The site on this target, a restriction system Mrr-like N-terminal domain protein from Candidatus Muproteobacteria, poses a mixed chemical problem: a binder must cover aromatic side chains while also satisfying charged residues and the exposed backbone of nearby loops. The structures described here are computed, and each verdict rests on a prediction about the interface, not on a measured affinity.

Target sequence: MNERRFVKQYAKSLSGGPKKFVAILAYLAKGDTSKEVSLNEIEQLWNRTSSKALLGMKFNRFFPTTAKEHGWVNSRKRGLYSLDRSWKDIFSND

Starting design, a 93-residue helical minibinder: SSEARIRSFRRWLLRRPERAPAEELARKLREKLKKAPLEEIKALQQLAEYLLSEYEDKERRRGKTREISRVIRTAKRLVRIAKRYVKAAEAAQ

The predicted pose of the binder on its target:
């Protein structure tokens, strides 16, 4: 699935930038919690898909910060992120 | 540290922005901006933009409410304030 289709189908509907960040990380990591992805690669995908028809917001440095505070992602090294086992909680509406 | 100050202010700002008076949020932001180095001023601008972005998303999903609209207006004001300080701090270098 290409990145624009993924964002339209799974990330656009998520509430808030932090959840959208986790979804993009999941796409790049292919759902693999052991895979580390660079923040730069995540931000580049975000910028390509930030239009109103897709993500509808600019990337913000506090989206990864908030995602980490919720426990959805981990960062062992500056600028690298991986999915936490709980990451699918972003799709819960409760 | 700068990170600790940003984290502390972020938690305070985001706790209940719909209940805080706009003038108090603006005053508190100015206090932080006046004492901050350029990189911290830029981070505070991005924090104000974060608040705006999150509430614009709430508006798109939930529709307009008095509370959401008030926070959006306040966040726009905070962004304007922070941008002035960035401009001034860059000019002083």
């Amino acid at each position: 699935m290409n990145e624009r289709r993924f964002v339209k189908q799974y990330a656009k509907s998520l509430s808030g930038g932090p959840k959208k960040f986790v979804a993009i990380l999941a796409y790049l990591a292919k759902g693999d919690t052991s895979k580390e992805v660079s923040l730069n690669e995540i931000e580049q995908l975000w910028n390509r898909t930030s239009s109103k028809a897709l993500l509808g917001m600019k990337f913000n440095r506090f989206f990864p910060t908030t995602a980490k505070e919720h426990g959805w992602v981990n960062s062992r090294k500056r600028g690298l992120y991986s999915l936490d086992r709980s990451w699918k909680d972003i799709f819960s509406n409760d | 540290s700068s990170e600790a100050r940003i984290r502390s202010f972020r938690r305070w700002l985001l706790r209940r922005p719909e209940r805080a008076p706009a003038e108090e949020l603006a005053r508190k932001l100015r206090e932080k901006l006046k004492k901050a180095p350029l990189e911290e001023i830029k981070a505070l601008q991005q924090l104000a933009e974060y608040l705006l972005s999150e509430y614009e998303d709430k508006e798109r999903r939930r529709g307009k409410t008095r509370e959401i609209s008030r926070v959006i207006r306040t966040a726009k004001r905070l962004v304007r304030i922070a941008k002035r300080y960035v401009k001034a701090a860059e000019a002083a270098q």

Helix 1 of the binder meets target Phe62, Thr66 and Glu69. Helix 3 runs from the target's Asn60, Arg61 and Phe62 to its loop around Gly16, with binder Tyr50 lying against Asn60, Phe62 and Phe63 and hydrogen bonding to Thr66.

The first variant changes binder Asp57 to Ala. The aspartate hydrogen bonds to the backbone of target Gly16 and rests against Met57. The variant is predicted to bind much more weakly. Alanine only grazes Gly16, and binder Glu54 and Arg61 also lose backbone hydrogen bonds, suggesting that the aspartate steadies this whole stretch.

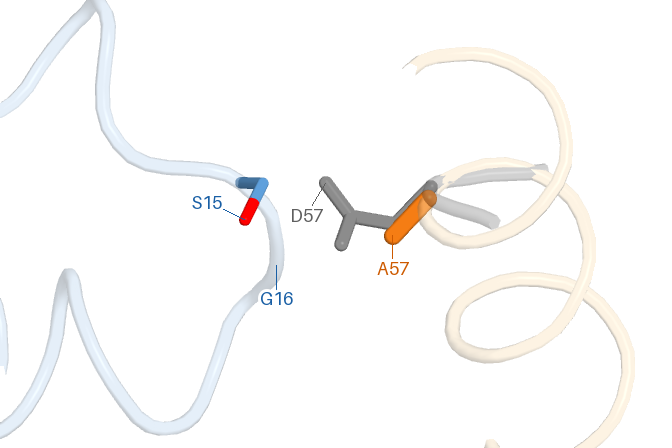
Asp57 to Ala near target Ser15 and Gly16, with the old side chain in gray, the new one in orange and target residues in blue. Only one of the repeated predictions is pictured each time, with dashes for its possible hydrogen bonds; some don't hold up in repeat predictions, and the text doesn't count them.

Binder Gln46 to Glu alters a residue that makes backbone hydrogen bonds with target Asn60 and Arg61 and lies against Arg61 and Phe62. This replacement is predicted to be beneficial and enters the working design. Glutamate keeps both hydrogen bonds and adds a salt bridge to target Arg61, the likely source of the gain.

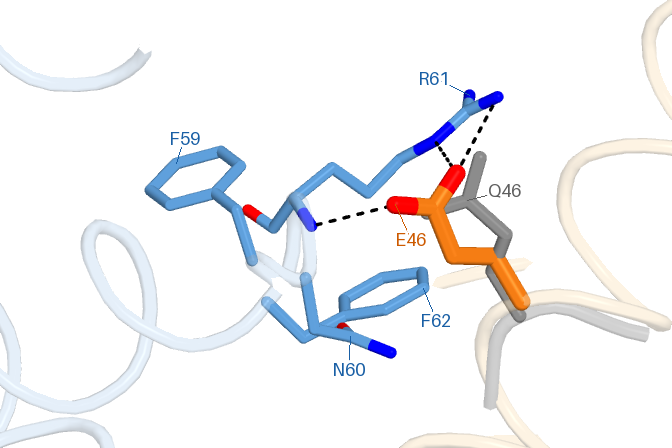
Gln46 to Glu with target Phe59, Asn60, Arg61 and Phe62.

Binder Leu47 to Phe enlarges a side chain that sits against target Phe62. The variant scores far below the working design. The ring still touches Phe62, but binder Arg61 loses the bonds it now makes to the backbone of target Lys12 and Leu14. The added bulk may shift helix 3.

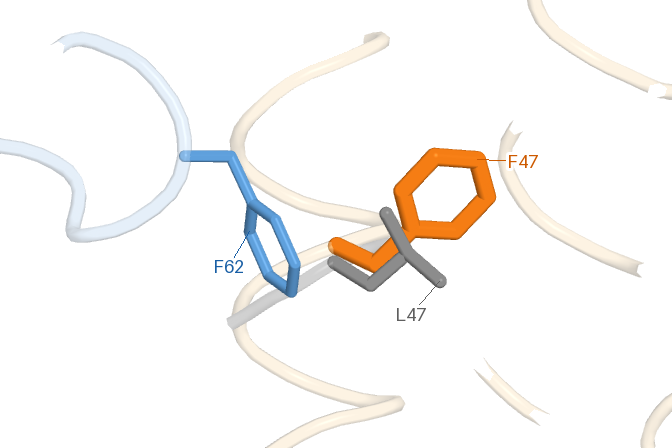
Leu47 to Phe beside target Phe62.

Binder Asp57 to His revisits the residue that contacts target Gly16 and Met57. Much weaker binding is predicted. Histidine bonds to the backbone of both Leu14 and Gly16, while binder Arg61 loses its bonds to Lys12 and Leu14. Hydrogen bonding alone seems insufficient here, and the aspartate's small size or negative charge may matter.

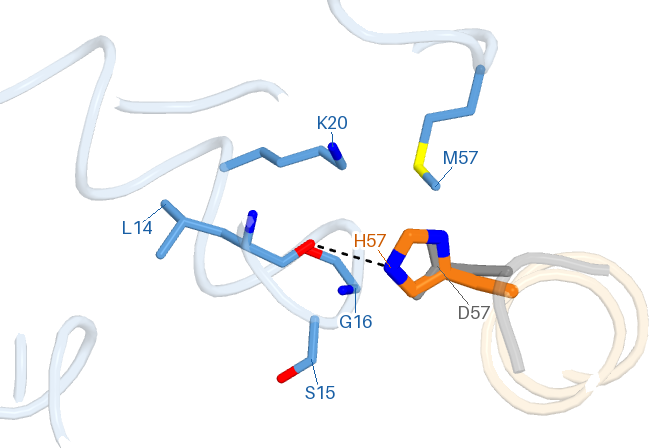
Asp57 to His with target Leu14, Ser15, Gly16, Lys20 and Met57.

Binder Arg61 to Met removes a side chain that bonds to the backbone of target Lys12, Ser13 and Leu14 but brings positive charge close to Lys20. The replacement is predicted to be neutral and is not kept. Methionine lies against Ser13 and Leu14 without hydrogen bonds, and binder Asp57 gains a salt bridge to Lys20. Better electrostatics plausibly offset the lost bonds.

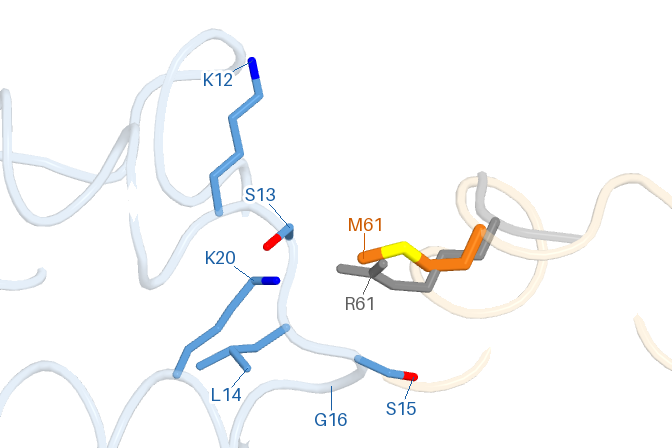
Arg61 to Met beside target Lys12 through Gly16 and Lys20.

Binder Leu47 to Arg puts a charge where leucine meets target Phe62. This variant scores far below the working design. No reliable binding arrangement emerges, so its contacts cannot be read. Together with the phenylalanine result, this suggests that the position suits a compact, nonpolar side chain.

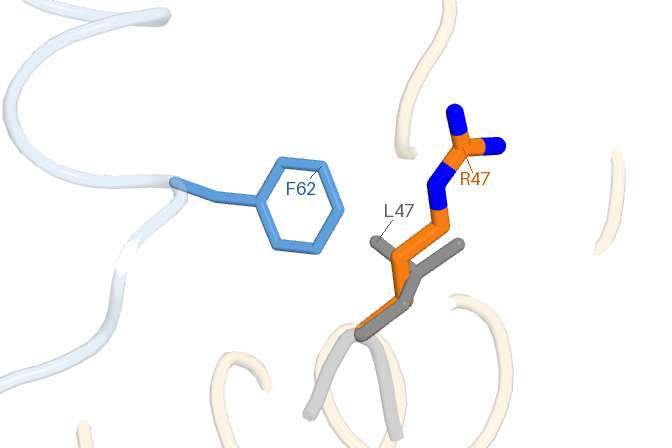
Leu47 to Arg near target Phe62.

Binder Ala43 to Phe introduces a ring where a methyl group only brushes target Arg61 and Phe62. The prediction is strongly deleterious. The complex cannot be placed with confidence, possibly because there is too little room for the ring.

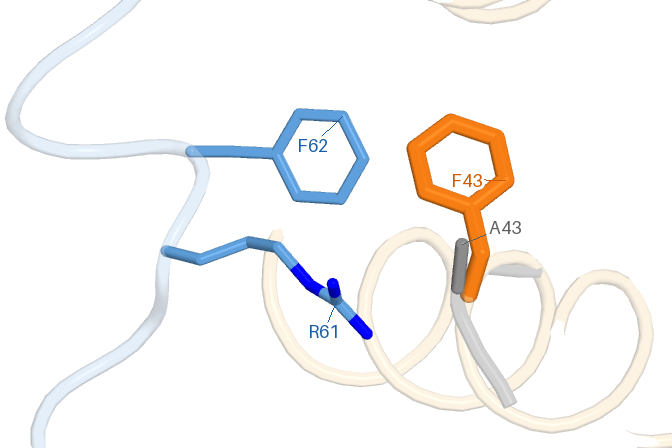
Ala43 to Phe near target Arg61 and Phe62.

Binder Leu44 to Tyr changes a helix 3 residue with no consistent target contact. The variant is predicted to bind more tightly and becomes the working design, now carrying Tyr44 and Glu46. Tyrosine makes no consistent contact either, so the interface does not explain the gain.

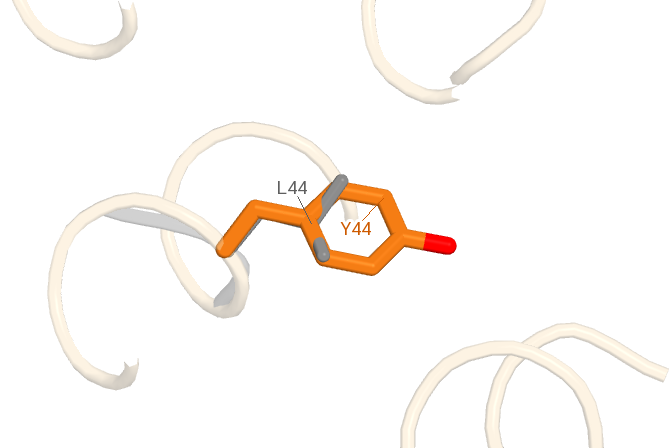
Leu44 to Tyr, with no target residue close enough to draw.

Binder Val79 to Ile adds a carbon to a helix 4 residue that also lacks persistent contact with the target. It scores level with the working design, and valine stays. Isoleucine likewise stays clear of the interface, as expected for so conservative a change.

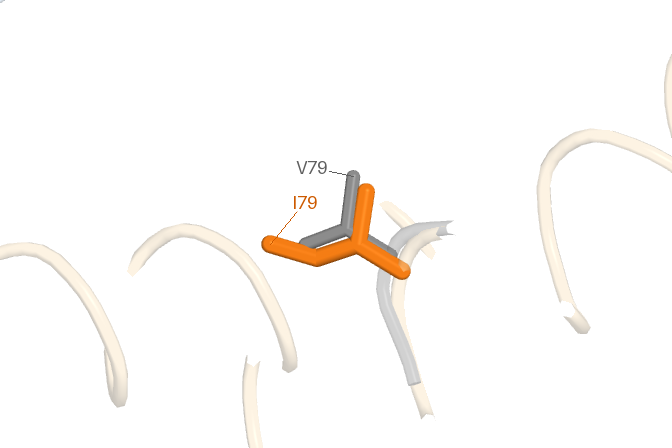
Val79 to Ile, with no target residue within drawing range.

Binder Arg61 to Met is then tested with Tyr44 present, the arginine still bonding to the backbone of target Lys12 through Leu14 near Lys20. Predicted binding is essentially unchanged, and arginine stays. Methionine touches only Ser13, binder Arg10 leaves target Thr65, and binder Asp57 again pairs with Lys20. The same trade of hydrogen bonds for better charge pairing seems to apply.

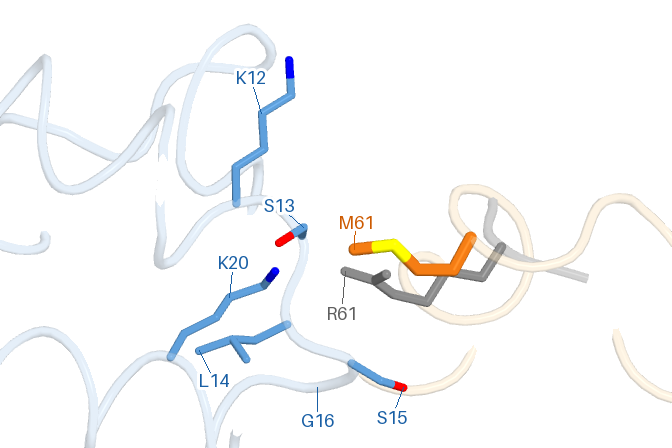
Arg61 to Met in the Tyr44 background, with target Lys12 through Gly16 and Lys20.

Binder Glu49 to Gln removes a charge from a residue that scarcely reaches target Asn60. The effect is predicted to be neutral, and the replacement is set aside. Glutamine is just as peripheral. The salt bridge between binder Glu46 and target Arg61 disappears without evident cost, which cautions against crediting that bridge alone for the earlier gain.

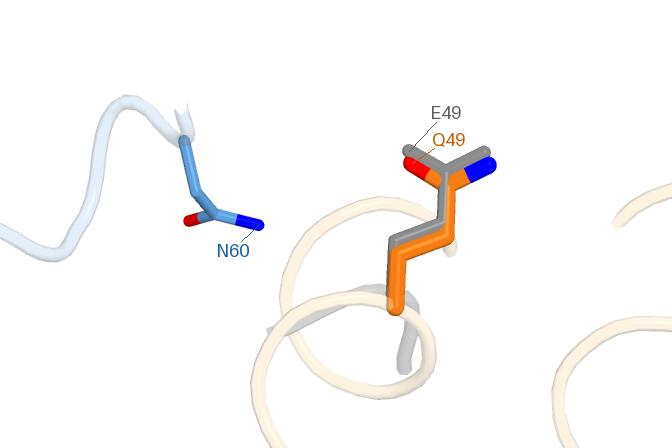
Glu49 to Gln beside target Asn60.

Binder Ile6 to Phe enlarges a helix 1 residue resting on target Phe62. The variant is predicted to bind more weakly. The ring keeps that contact and binder Arg60 gains a bond to the backbone of target Gly56, but binder Arg10 leaves Thr65 and binder Arg61 loses its bond to Leu14. As at position 47, extra bulk against Phe62 appears to disturb the fit elsewhere.

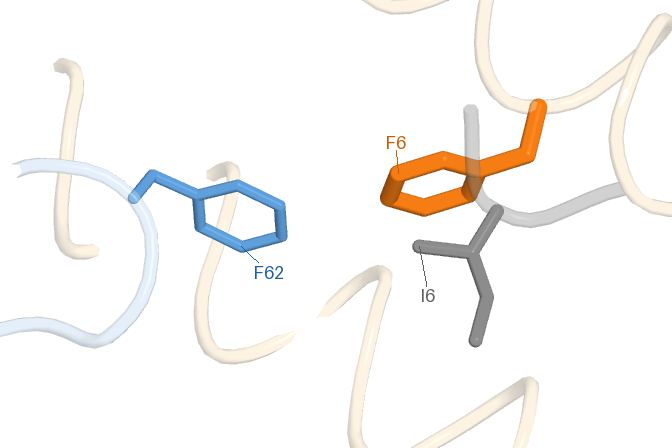
Ile6 to Phe against target Phe62.

Binder Arg10 to Met replaces a residue that lies against target Phe62 and Thr65, hydrogen bonds to Thr66 and forms a salt bridge with Glu69. The result falls far below the working design. Methionine retains only the Phe62 contact. Although binder Arg11 picks up Glu69, it apparently cannot replace a side chain that supplies packing, hydrogen bonding and charge together.

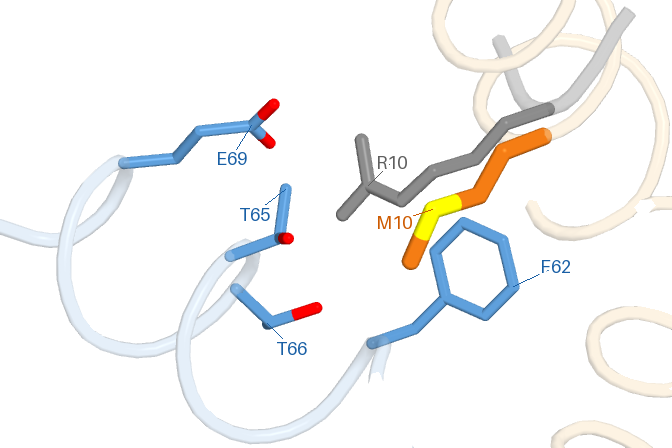
Arg10 to Met with target Phe62, Thr65, Thr66 and Glu69.

Binder Glu54 to Asp shortens a side chain that lies over target Gly16 and bonds to the backbone of Gly17. This is predicted to be strongly deleterious. Aspartate keeps the bond but loses the Gly16 contact. Some new contacts form elsewhere, while binder Arg10 loses target Thr65 and Thr66. The shorter reach may pull the binder out of register.

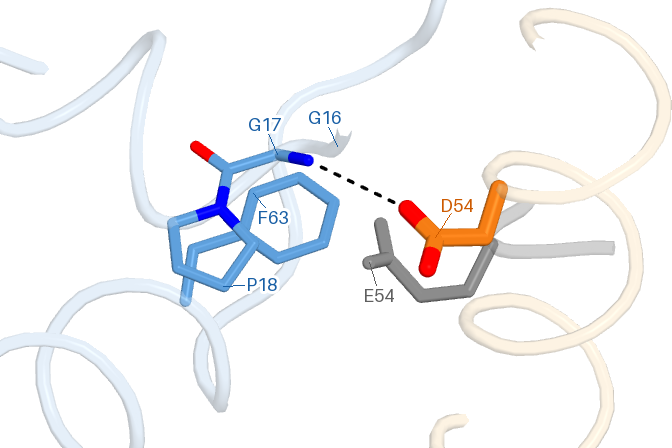
Glu54 to Asp with target Gly16, Gly17, Pro18 and Phe63.

Binder Arg61 to Gln returns to the arginine that bonds to target Lys12, Ser13 and Leu14 close to Lys20. The variant scores above the working design and takes its place. Glutamine keeps the backbone bonds to Lys12 and Leu14, binder Asp57 pairs with Lys20, and binder Arg60 bonds to target Gly56. Like methionine, glutamine removes the repulsion, but it also preserves hydrogen bonding, which probably explains why it does better.

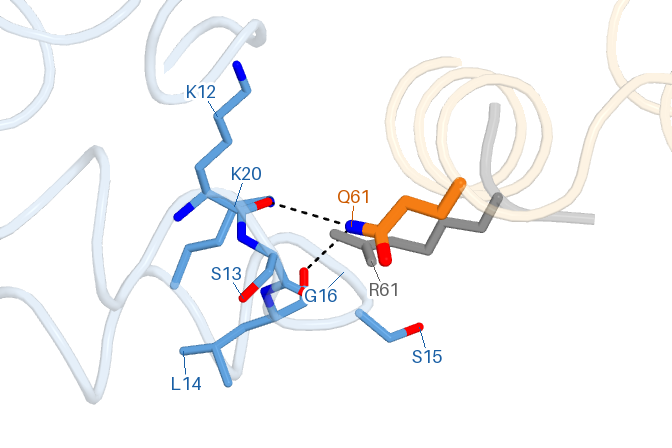
Arg61 to Gln beside target Lys12 through Gly16 and Lys20.

Binder Glu54 to Gln keeps the length of the residue touching target Gly16 and Gly17 but removes its charge. The variant is predicted to bind far more weakly. Glutamine holds no lasting contact with the target. Backbone amides near the start of a helix often favor a carboxylate, and the two replacements here suggest that both charge and reach are needed.

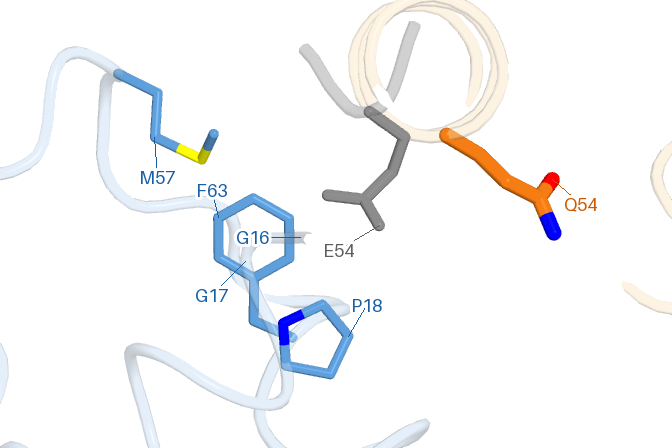
Glu54 to Gln with target Gly16, Gly17, Pro18, Met57 and Phe63.

Binder Ala43 to Phe is retested with Tyr44 and Gln61 present, the alanine still only skimming target Arg61 and Phe62. It scores far below the working design. This time the ring settles against target Arg61. That contact does not explain the loss, although crowding would fit both attempts.

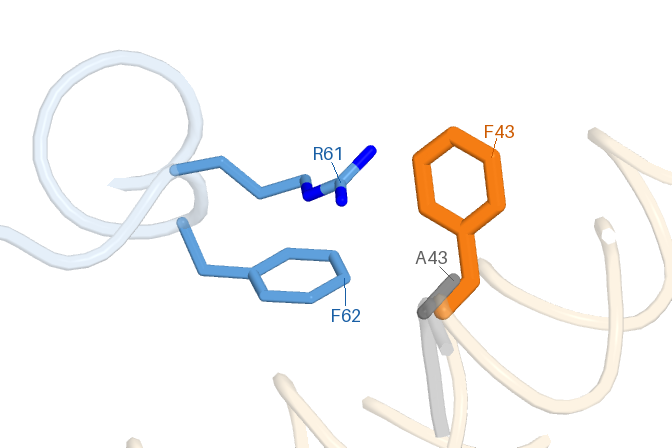
Ala43 to Phe in the Tyr44 and Gln61 background, near target Arg61 and Phe62.

Binder Asp57 to Gln alters a residue that now pairs with target Lys20 as well as contacting Gly16 and Met57. A large drop in binding is predicted. Only the Met57 contact survives, and binder Gln61 loses its bond to target Lys12. Alanine, histidine and glutamine all lack the carboxylate, which points to a need for negative charge beside this lysine and loop.

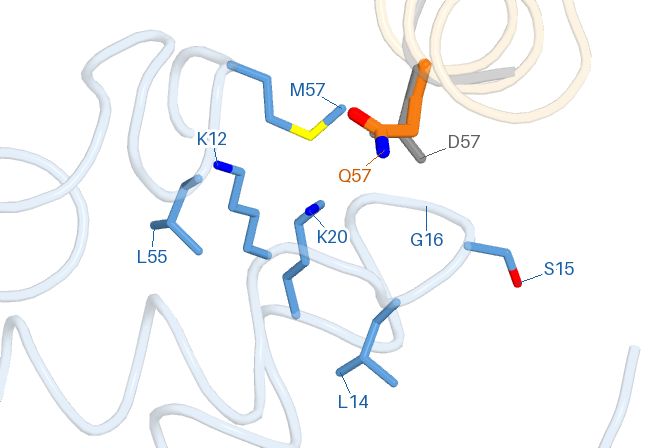
Asp57 to Gln with target Lys12, Leu14, Ser15, Gly16, Lys20 and Met57.

The best design overall combines Gln46 to Glu, Leu44 to Tyr and Arg61 to Gln. It scores far above the starting design, and its interface is predicted with confidence.

Final design: SSEARIRSFRRWLLRRPERAPAEELARKLREKLKKAPLEEIKAYQELAEYLLSEYEDKERQRGKTREISRVIRTAKRLVRIAKRYVKAAEAAQ

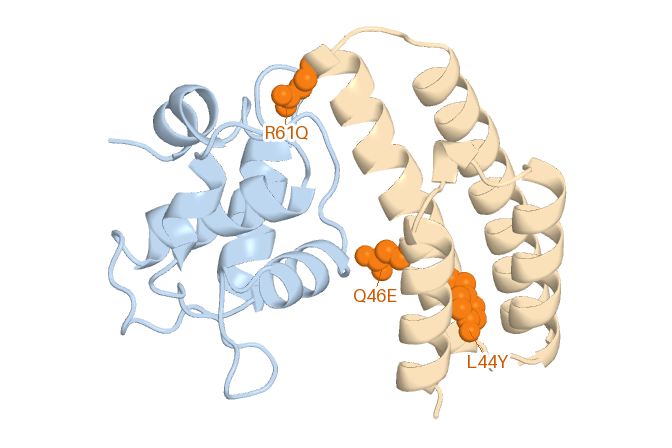
The final complex, with the target in pale blue, the binder in pale orange and side chains that differ from the start as orange spheres.

For this target, the predictions favor surrounding Phe62 with aliphatic side chains at binder positions 6 and 47, alongside Tyr50, which is central in the models but was never varied. They favor arginine at binder position 10 for target Thr66 and Glu69, and glutamate at 46 for target Arg61. Along the target's Lys12 to Gly17 stretch and Lys20, they favor binder Glu54, Asp57 and a neutral hydrogen bond donor such as glutamine at 61. Binder Tyr44 is preferred for reasons the contacts do not reveal. The changes to avoid, by the same predictions, are phenylalanine at binder positions 6, 43 or 47, arginine at 47, loss of the charge at 10, 54 or 57, shortening Glu54, and positive charge next to target Lys20.